Minibinder design against a Helicobacter saguini DUF448 protein

The target was a DUF448 domain-containing protein from Helicobacter saguini, possibly a single domain of it.

Target sequence: MRTCIACRKKELQKSLIRLKIEKKIRLYNGFGRSFYLCKECLNSDNSLKSLKKIAKSNDVSEQLKEIREICQQL

The starting binder was a helical protein of 77 residues: SNAADQIERLVNQMPEPDDFFRQIIQMLRNGMSVRTVARIAEREAEIDAAIAAAAGTAEARAEHRLMRRILRTLRSQ

The two are predicted to dock like this:
């Protein structure tokens, strides 16, 4: 069980998108500290406040769009 | 490594630790220097602090406290 960083609901880890910070927000690559978003928060702007705190960046909306595109191709 | 054993005892107290905490142990056991492991952990601790602040949960706070204890252990070597 892990917690979505944006809505704070607990879900099974396999049901969540696992992310990390590496210059920008990226999909987890097997190393380092990670955090999680549920699919609803990934596809909505309600995650932006939380993600801005973690990434310390104002271009998080653009980074989130890129992650959504990658997840659609999977 | 004595540092790896100390850190493992701390990590084993947490029921579902983030994978990174065991990655620290493995880096030490693979022969990476304590100084190098400390630098990696310090970089990741900034992210850990941000995660704890954003999540606002007891779990996230406990993981942040664990990271700080691990850093103290590494720095004491």
């Amino acid at each position: 069980m892990r917690t979505c960083i944006a809505c704070r609901k607990k879900e099974l880890q396999k049901s969540l998108i696992r992310l990390k910070i590496e210059k920008k927000i990226r999909l987890y690559n097997g190393f380092g500290r990670s955090f999680y978003l549920c699919k609803e928060c990934l596809n909505s702007d309600n995650s932006l406040k939380s993600l801005k705190k973690i990434a310390k960046s104002n271009d998080v909306s653009e980074q989130l769009k890129e992650i959504r595109e990658i997840c659609q191709q999977l | 490594s004595n540092a790896a054993d100390q850190i493992e005892r701390l990590v084993n107290q947490m029921p579902e630790p983030d994978d990174f905490f065991r990655q620290i142990i493995q880096m030490l056991r693979n022969g990476m220097s304590v100084r190098t492991v400390a630098r990696i952990a310090e970089r990741e601790a900034e992210i850990d602090a941000a995660i704890a602040a954003a999540a606002g949960t007891a779990e996230a706070r406990a993981e942040h406290r664990l990271m700080r204890r691990i850093l103290r252990t590494l720095r004491s070597q």

The site on the target comprised a loop bearing Tyr28, Phe31, Arg33 and Ser34, strands bearing Arg2, Arg8, Arg18, Ile21 and Phe35, and a helix bearing Ser50, Lys53 and Ile54. All structures and outcomes here were computed from models of the interface, not measured. Each candidate carried mutations in the binder and was compared with its parent, the best design up to then.

1. Aspartate 18 to alanine was combined with glutamine 23 to phenylalanine. Asp18, in a loop, had made a salt bridge with target Arg33 and a hydrogen bond with Ser34. Gln23, in helix 2, had touched target Phe31 and hydrogen-bonded to Tyr28 and the backbone of Gly30 and Gly32. Predicted affinity sank far below the parent's, and no reliable complex emerged. Neither new side chain could supply those polar bonds, a likely cause.

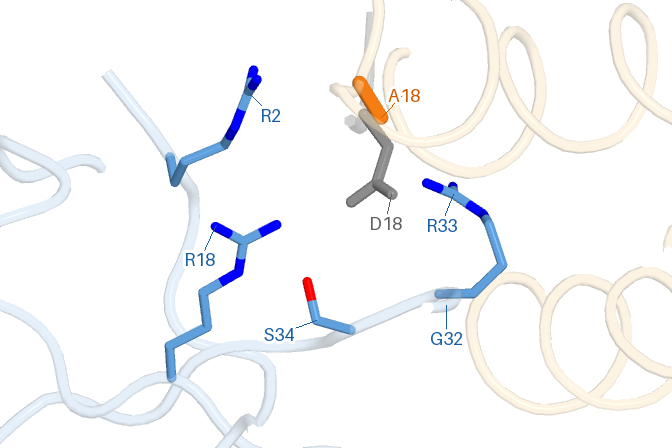
Aspartate 18 to alanine is shown near target Arg33 and Ser34, with the old side chain gray, the new one orange and target residues blue. Dashes in these pictures mark polar contacts in a single prediction; some don't hold up in repeat predictions, and the text doesn't count them.

2. Isoleucine 51 to valine came with glutamate 59 to proline. Ile51, in helix 3, had rested on target Phe35, while Glu59, in helix 4, had only brushed target Met1, Thr3 and Lys10. The modelled interaction was weakened. Val51 kept Phe35 and added target Ile54, and Pro59 made no lasting contact. The contacts offered little explanation, though proline may have disturbed the helix.

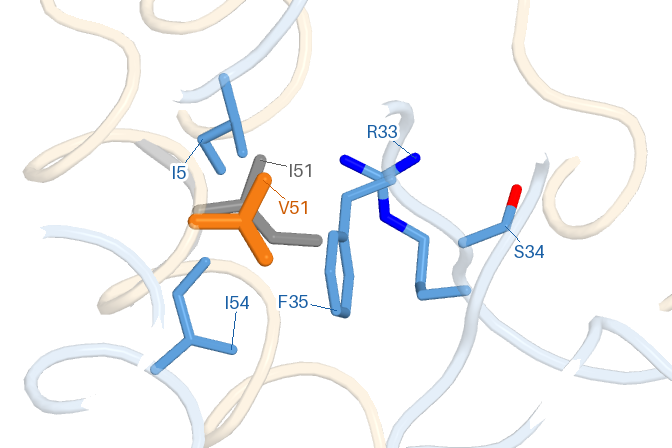
Isoleucine 51 to valine is shown beside target Phe35 and Ile54.

3. Methionine 27 to tryptophan changed a helix 2 residue lying against target Phe31. The predicted consequence for complex formation was a large loss. Trp27 still met Phe31, but binder Phe20 and Gln23 no longer leaned on that ring. The bulky indole probably crowded out its neighbours.

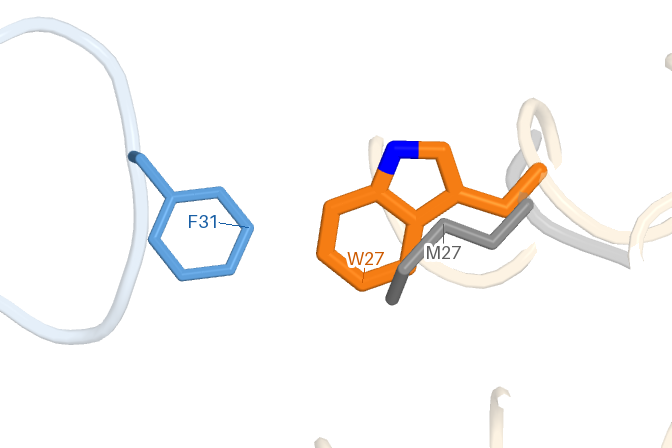
Methionine 27 to tryptophan is shown beside target Phe31.

4. Aspartate 18 to arginine was paired with arginine 43 to isoleucine. Asp18 had bonded to target Arg33 and Ser34, and Arg43, in helix 3, had grazed target Phe31. Computed affinity fell far below the parent's, and the binder found no dependable placement. A positive charge facing Arg33 was a plausible cause, though the two mutations were not separated.

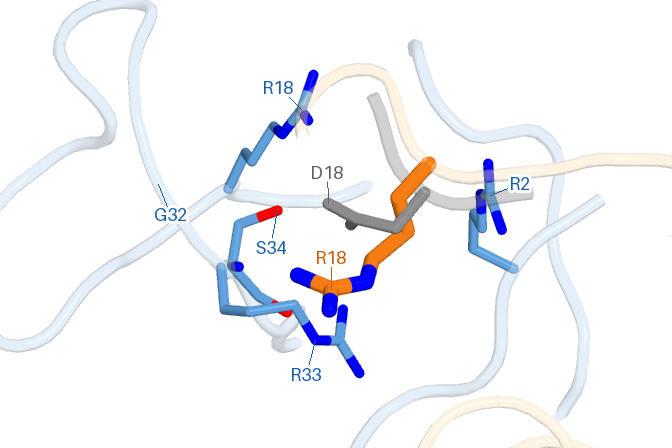
Aspartate 18 to arginine is shown near target Arg33 and Ser34, with the variant overlaid on the earlier design's pose.

5. Alanine 54 to serine altered a helix 3 residue that touched target Ile5 and Ile54 and hydrogen-bonded through its backbone to Arg8. The predicted interaction was strengthened, and this candidate became the parent. Ser54 kept the same partners. Elsewhere, binder Asp18 shifted its hydrogen bond to the backbone of target Ser34, and binder Met67 left target Arg33. These changes did not clearly explain the gain.

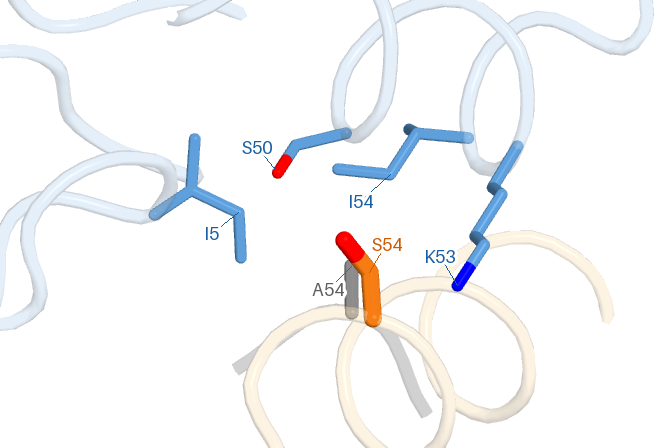
Alanine 54 to serine is shown beside target Ile5 and Ile54.

6. Isoleucine 51 to tryptophan replaced a side chain that now lay against target Arg33 and Phe35. The modelled effect on complex formation was a large loss. Trp51 kept Phe35 and reached target Ile5 and Ile54, but gave up Arg33. The large ring may have fitted poorly, altering how the binder sat around that arginine.

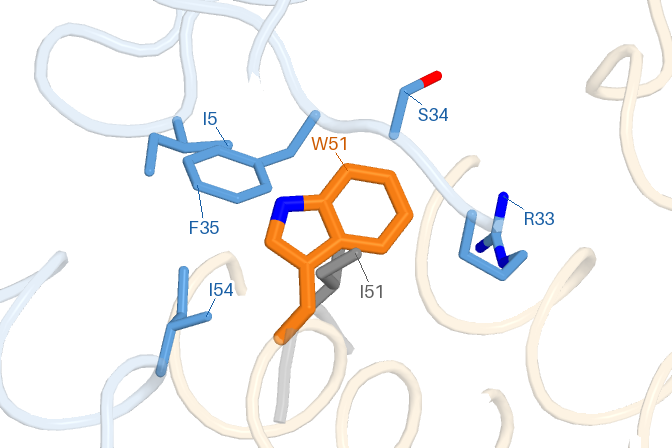
Isoleucine 51 to tryptophan is shown among target Ile5, Arg33, Phe35 and Ile54.

7. Aspartate 19 to glutamate accompanied glutamate 63 to glutamine. Asp19, in helix 2, had formed a salt bridge with target Arg18, and Glu63, in helix 4, one with target Arg33. Predicted affinity dropped below the parent's. Glu19 preserved its bridge, whereas neutral Gln63 only skimmed target Arg2 and Arg33. The missing charge at 63 seemed the likelier cause.

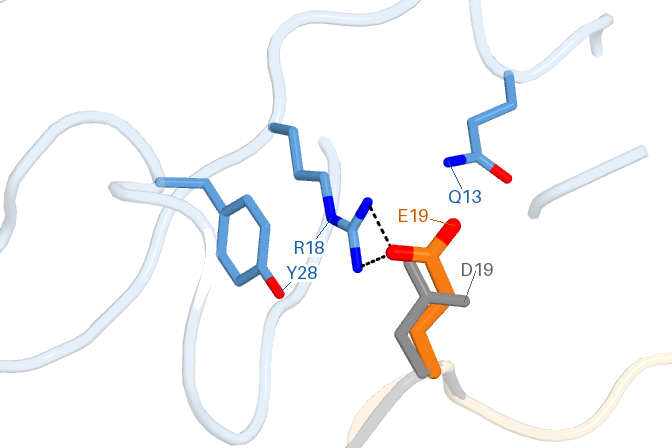
Aspartate 19 to glutamate is shown near target Arg18 and Tyr28.

8. Isoleucine 40 to arginine and isoleucine 47 to leucine both lay in helix 3. Ile40 had contacted target Phe31, and Ile47 target Ile21 and Arg33. The computed interaction was roughly preserved, and the parent was retained. Arg40 hardly reached Phe31, while Leu47 kept its partners and added target Ile54. Either both mutations were tolerated or their effects cancelled.

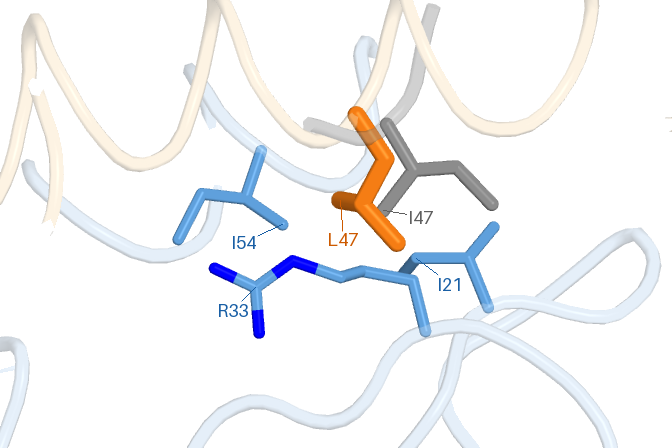
Isoleucine 47 to leucine is shown among target Ile21, Arg33 and Ile54.

9. Isoleucine 51 to methionine was joined by glutamate 63 to threonine. Ile51 had touched target Arg33 and Phe35, and Glu63 had paired with Arg33. Complex formation suffered a large predicted loss. Met51 traded Arg33 for target Ile5 and Ile54, and Thr63 could form no salt bridge. A new bridge from binder Glu59 to target Arg2 apparently did not compensate for the looser hold on Arg33.

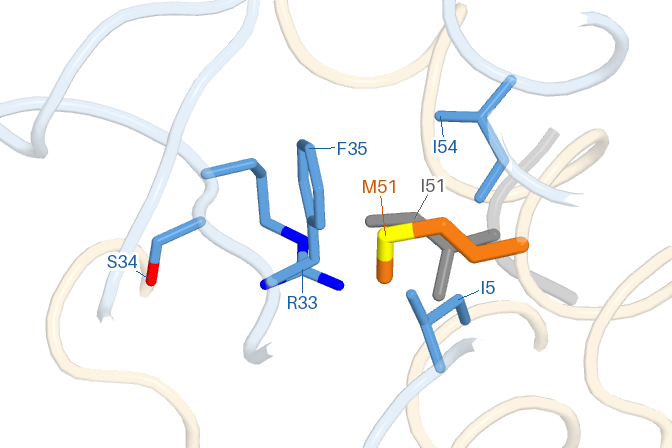
Isoleucine 51 to methionine is shown among target Ile5, Arg33, Phe35 and Ile54.

10. Glutamate 16 to aspartate came with glutamine 23 to glutamate. The backbone of Glu16, in a loop, had bonded to target Arg2, and Gln23 to target Tyr28, Gly30 and Gly32. Modelled affinity sank well below the parent's. Asp16 gained a salt bridge with Arg2, but Glu23 lost the bonds to Tyr28 and Gly30. A carboxylate cannot donate hydrogen bonds as an amide does, which probably mattered here.

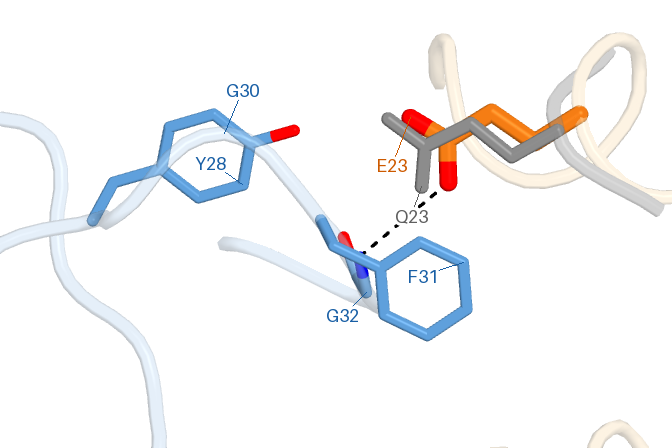
Glutamine 23 to glutamate is shown beside target Tyr28, Gly30, Phe31 and Gly32.

11. Glutamate 44 to valine was combined with serine 54 to lysine. Glu44, in helix 3, had hydrogen-bonded to the backbone of target Arg33, and Ser54 had contacted target Ile5, Ile54 and Arg8. The predicted interaction was greatly weakened. Val44 merely rested on Arg33, while Lys54 lost Ile5 and the Arg8 bond and lay against target Lys53 and Ile54. Both lost hydrogen bonds and the added positive charge could have contributed.

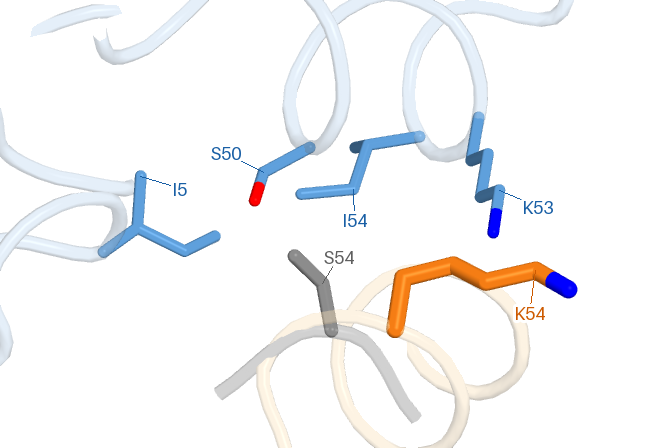
Serine 54 to lysine is shown near target Ile5, Lys53 and Ile54.

12. Alanine 50 to glycine and alanine 53 to glutamate changed helix 3. Ala50 had touched target Ile54, and Ala53 had no steady partner. The computed effect on complex formation was a gain, and this candidate became the parent. Gly50 made only faint contact, while Glu53 lay along target Lys53 and bonded through its backbone to Arg8. Binder Ser54 now reached target Ser50. Glycine may have let the helix settle differently, and the acid may have suited the basic surroundings.

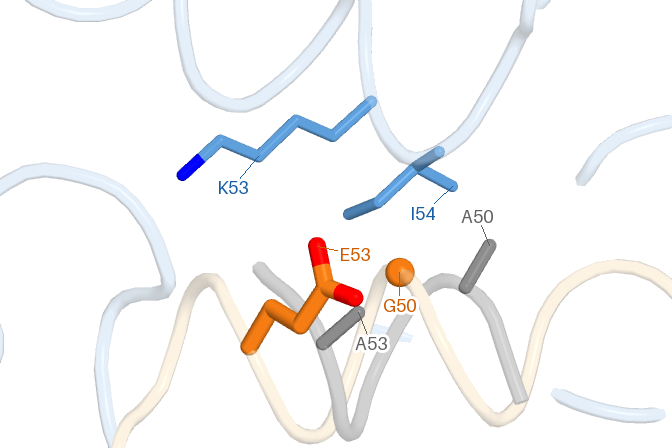
Alanine 50 to glycine and alanine 53 to glutamate are shown beside target Lys53 and Ile54.

13. Alanine 45 to glycine was paired with serine 54 to alanine, a reversion. Ala45, in helix 3, had no lasting target contact, and Ser54 had met target Ile5, Ser50 and Arg8. Predicted affinity rose above the parent's, and both mutations were carried forward. Gly45 likewise had no partner, and Ala54 kept Ser50 and Arg8 but lost Ile5. The contacts left the gain unexplained, and it could not be assigned to either mutation.

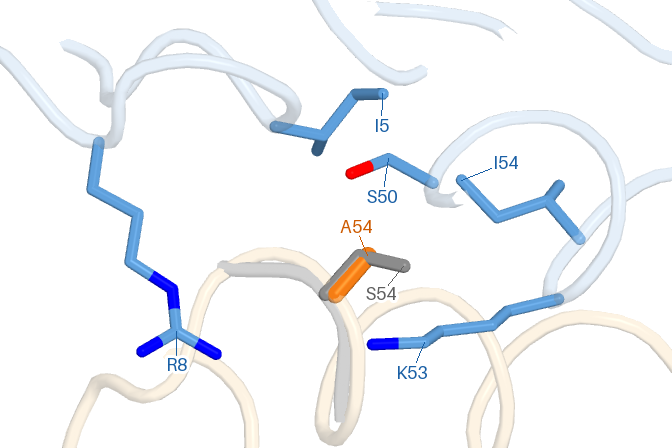
Serine 54 to alanine is shown near target Ile5, Arg8 and Ser50.

14. Glutamate 16 to glycine accompanied glutamate 63 to leucine. Glu16 had by now bonded to target Met1 and Arg2, and Glu63 still paired with target Arg33. The modelled interaction was much weaker. Gly16 scarcely met Arg2, and Leu63 scarcely met Arg33. Removing two acids from opposite these arginines was the likely cause, perhaps compounded by a floppier loop.

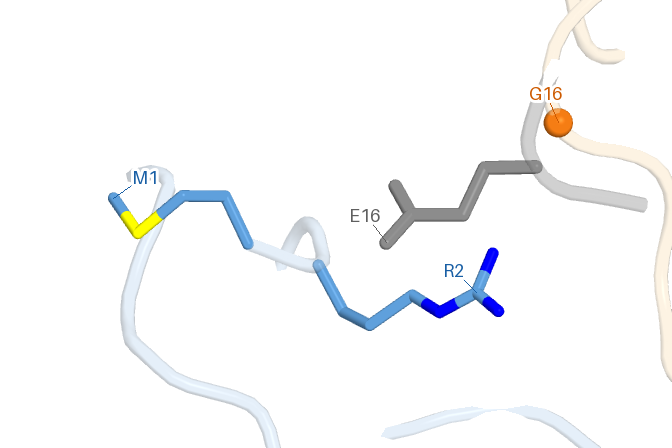
Glutamate 16 to glycine is shown beside target Met1 and Arg2.

15. Glutamine 23 to aspartate came with glutamate 44 to arginine. Gln23 had bonded to target Tyr28, Gly30 and Gly32, and Glu44 to the backbone of target Arg33. The predicted result for complex formation was a large loss, with no trustworthy binding mode. Aspartate was probably too short and lacked a donor, while arginine brought positive charge toward a basic surface.

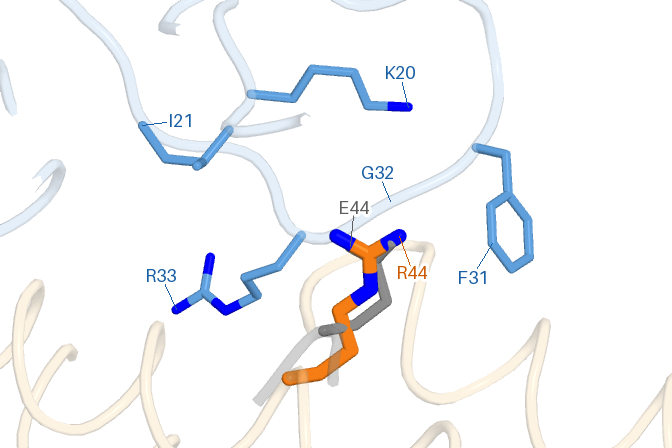
Glutamate 44 to arginine is shown near target Lys20, Gly32 and Arg33.

16. Glycine 50 to serine was combined with glutamate 53 to alanine. Gly50 had brushed target Lys53 and Ile54, and Glu53 had contacted target Lys53 and Arg8. Computed affinity fell far below the parent's. Ser50 gained a hydrogen bond to the Lys53 backbone, while Ala53 kept only the Arg8 bond. Binder Ile47 lost target Phe35, and binder Ile51 lost target Ile54, suggesting that helix 3 sat less snugly.

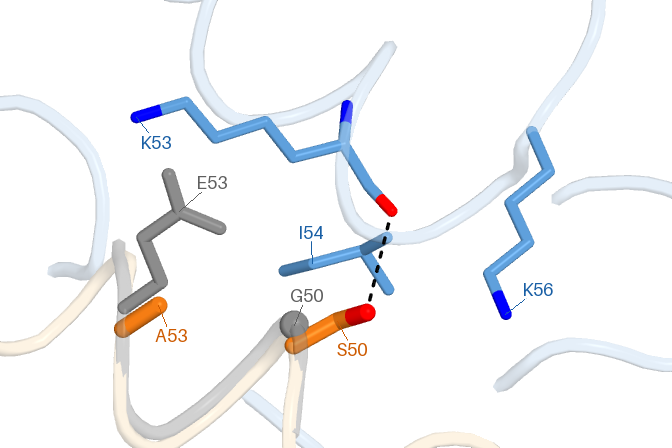
Glycine 50 to serine and glutamate 53 to alanine are shown near target Lys53, Ile54 and Lys56.

17. Aspartate 18 to asparagine, made alone, altered the residue that paired with target Arg33 and bonded to both the side chain and backbone of Ser34. The predicted interaction was weakened. Asn18 still lay against Arg33 but lost the salt bridge and the Ser34 bonds. Since the two side chains were similar in size, the result pointed to the carboxylate itself.

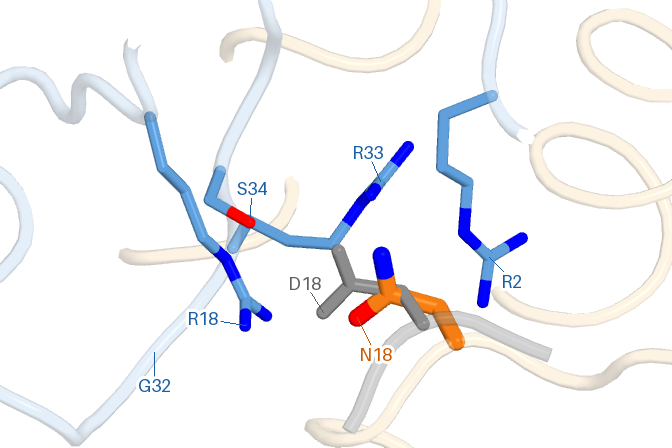
Aspartate 18 to asparagine is shown beside target Arg33 and Ser34.

18. Aspartate 18 to glutamine was joined by alanine 54 to glutamine. Asp18 had held target Arg33 and Ser34, and Ala54 had met target Arg8 and Ser50. Modelled complex formation showed a large loss. Gln18 hydrogen-bonded to Arg33 and Ser34 without a salt bridge. Gln54 spread across target Ile5, Ser50, Lys53 and Ile54, but binder Gln23 lost target Tyr28, and binder Ile47 lost target Phe35. Lost charge and added bulk were both plausible causes.

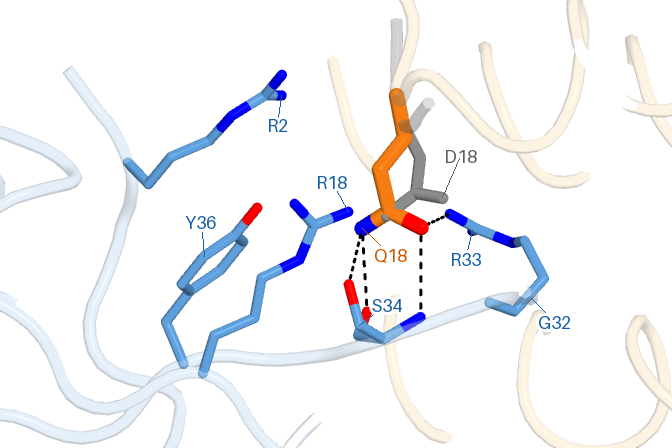
Aspartate 18 to glutamine is shown beside target Arg33 and Ser34.

The best design was candidate 13, which differed from the start by alanine 45 to glycine, alanine 50 to glycine and alanine 53 to glutamate. Its interface was modelled with confidence, and its predicted binding was far better than the starting design's.

Final sequence: SNAADQIERLVNQMPEPDDFFRQIIQMLRNGMSVRTVARIAEREGEIDAGIAEAAGTAEARAEHRLMRRILRTLRSQ

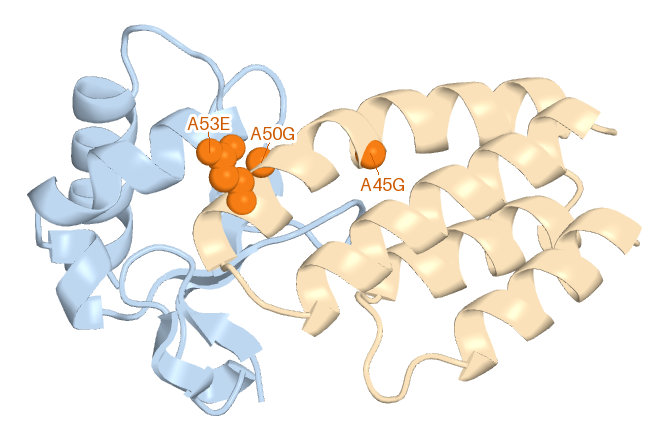
The whole final complex is shown with the target pale blue, the binder pale orange and the side chains that differ from the start as orange spheres.

Overall, the predictions favored an acidic binder face surrounding target Arg33, with salt bridges from binder Asp18, Asp48 and Glu63 and a backbone-directed hydrogen bond from Glu44. The evidence was cleanest for Asp18, since Glu44 and Glu63 changed only alongside other mutations and Asp48 was never varied. Binder Glu16, Asp19 and Glu59 met target Arg2, Arg18 and Lys10, respectively. Along the target loop, the models favored an amide at binder 23 and methionine over tryptophan at 27, leaving room for binder Phe20 on target Phe31.

In binder helix 3, the predictions favored isoleucine or perhaps leucine at 47 and isoleucine at 51, against the hydrophobic patch of target Ile21, Phe35 and Ile54. They also favored Gly50 together with Glu53, and a small residue, alanine or serine, at 54. The changes to avoid were neutralizing or reversing the acids around target Arg33, replacing binder Gln23, and adding bulk at binder 27, 51 or 54, even where a larger side chain reached more of the target.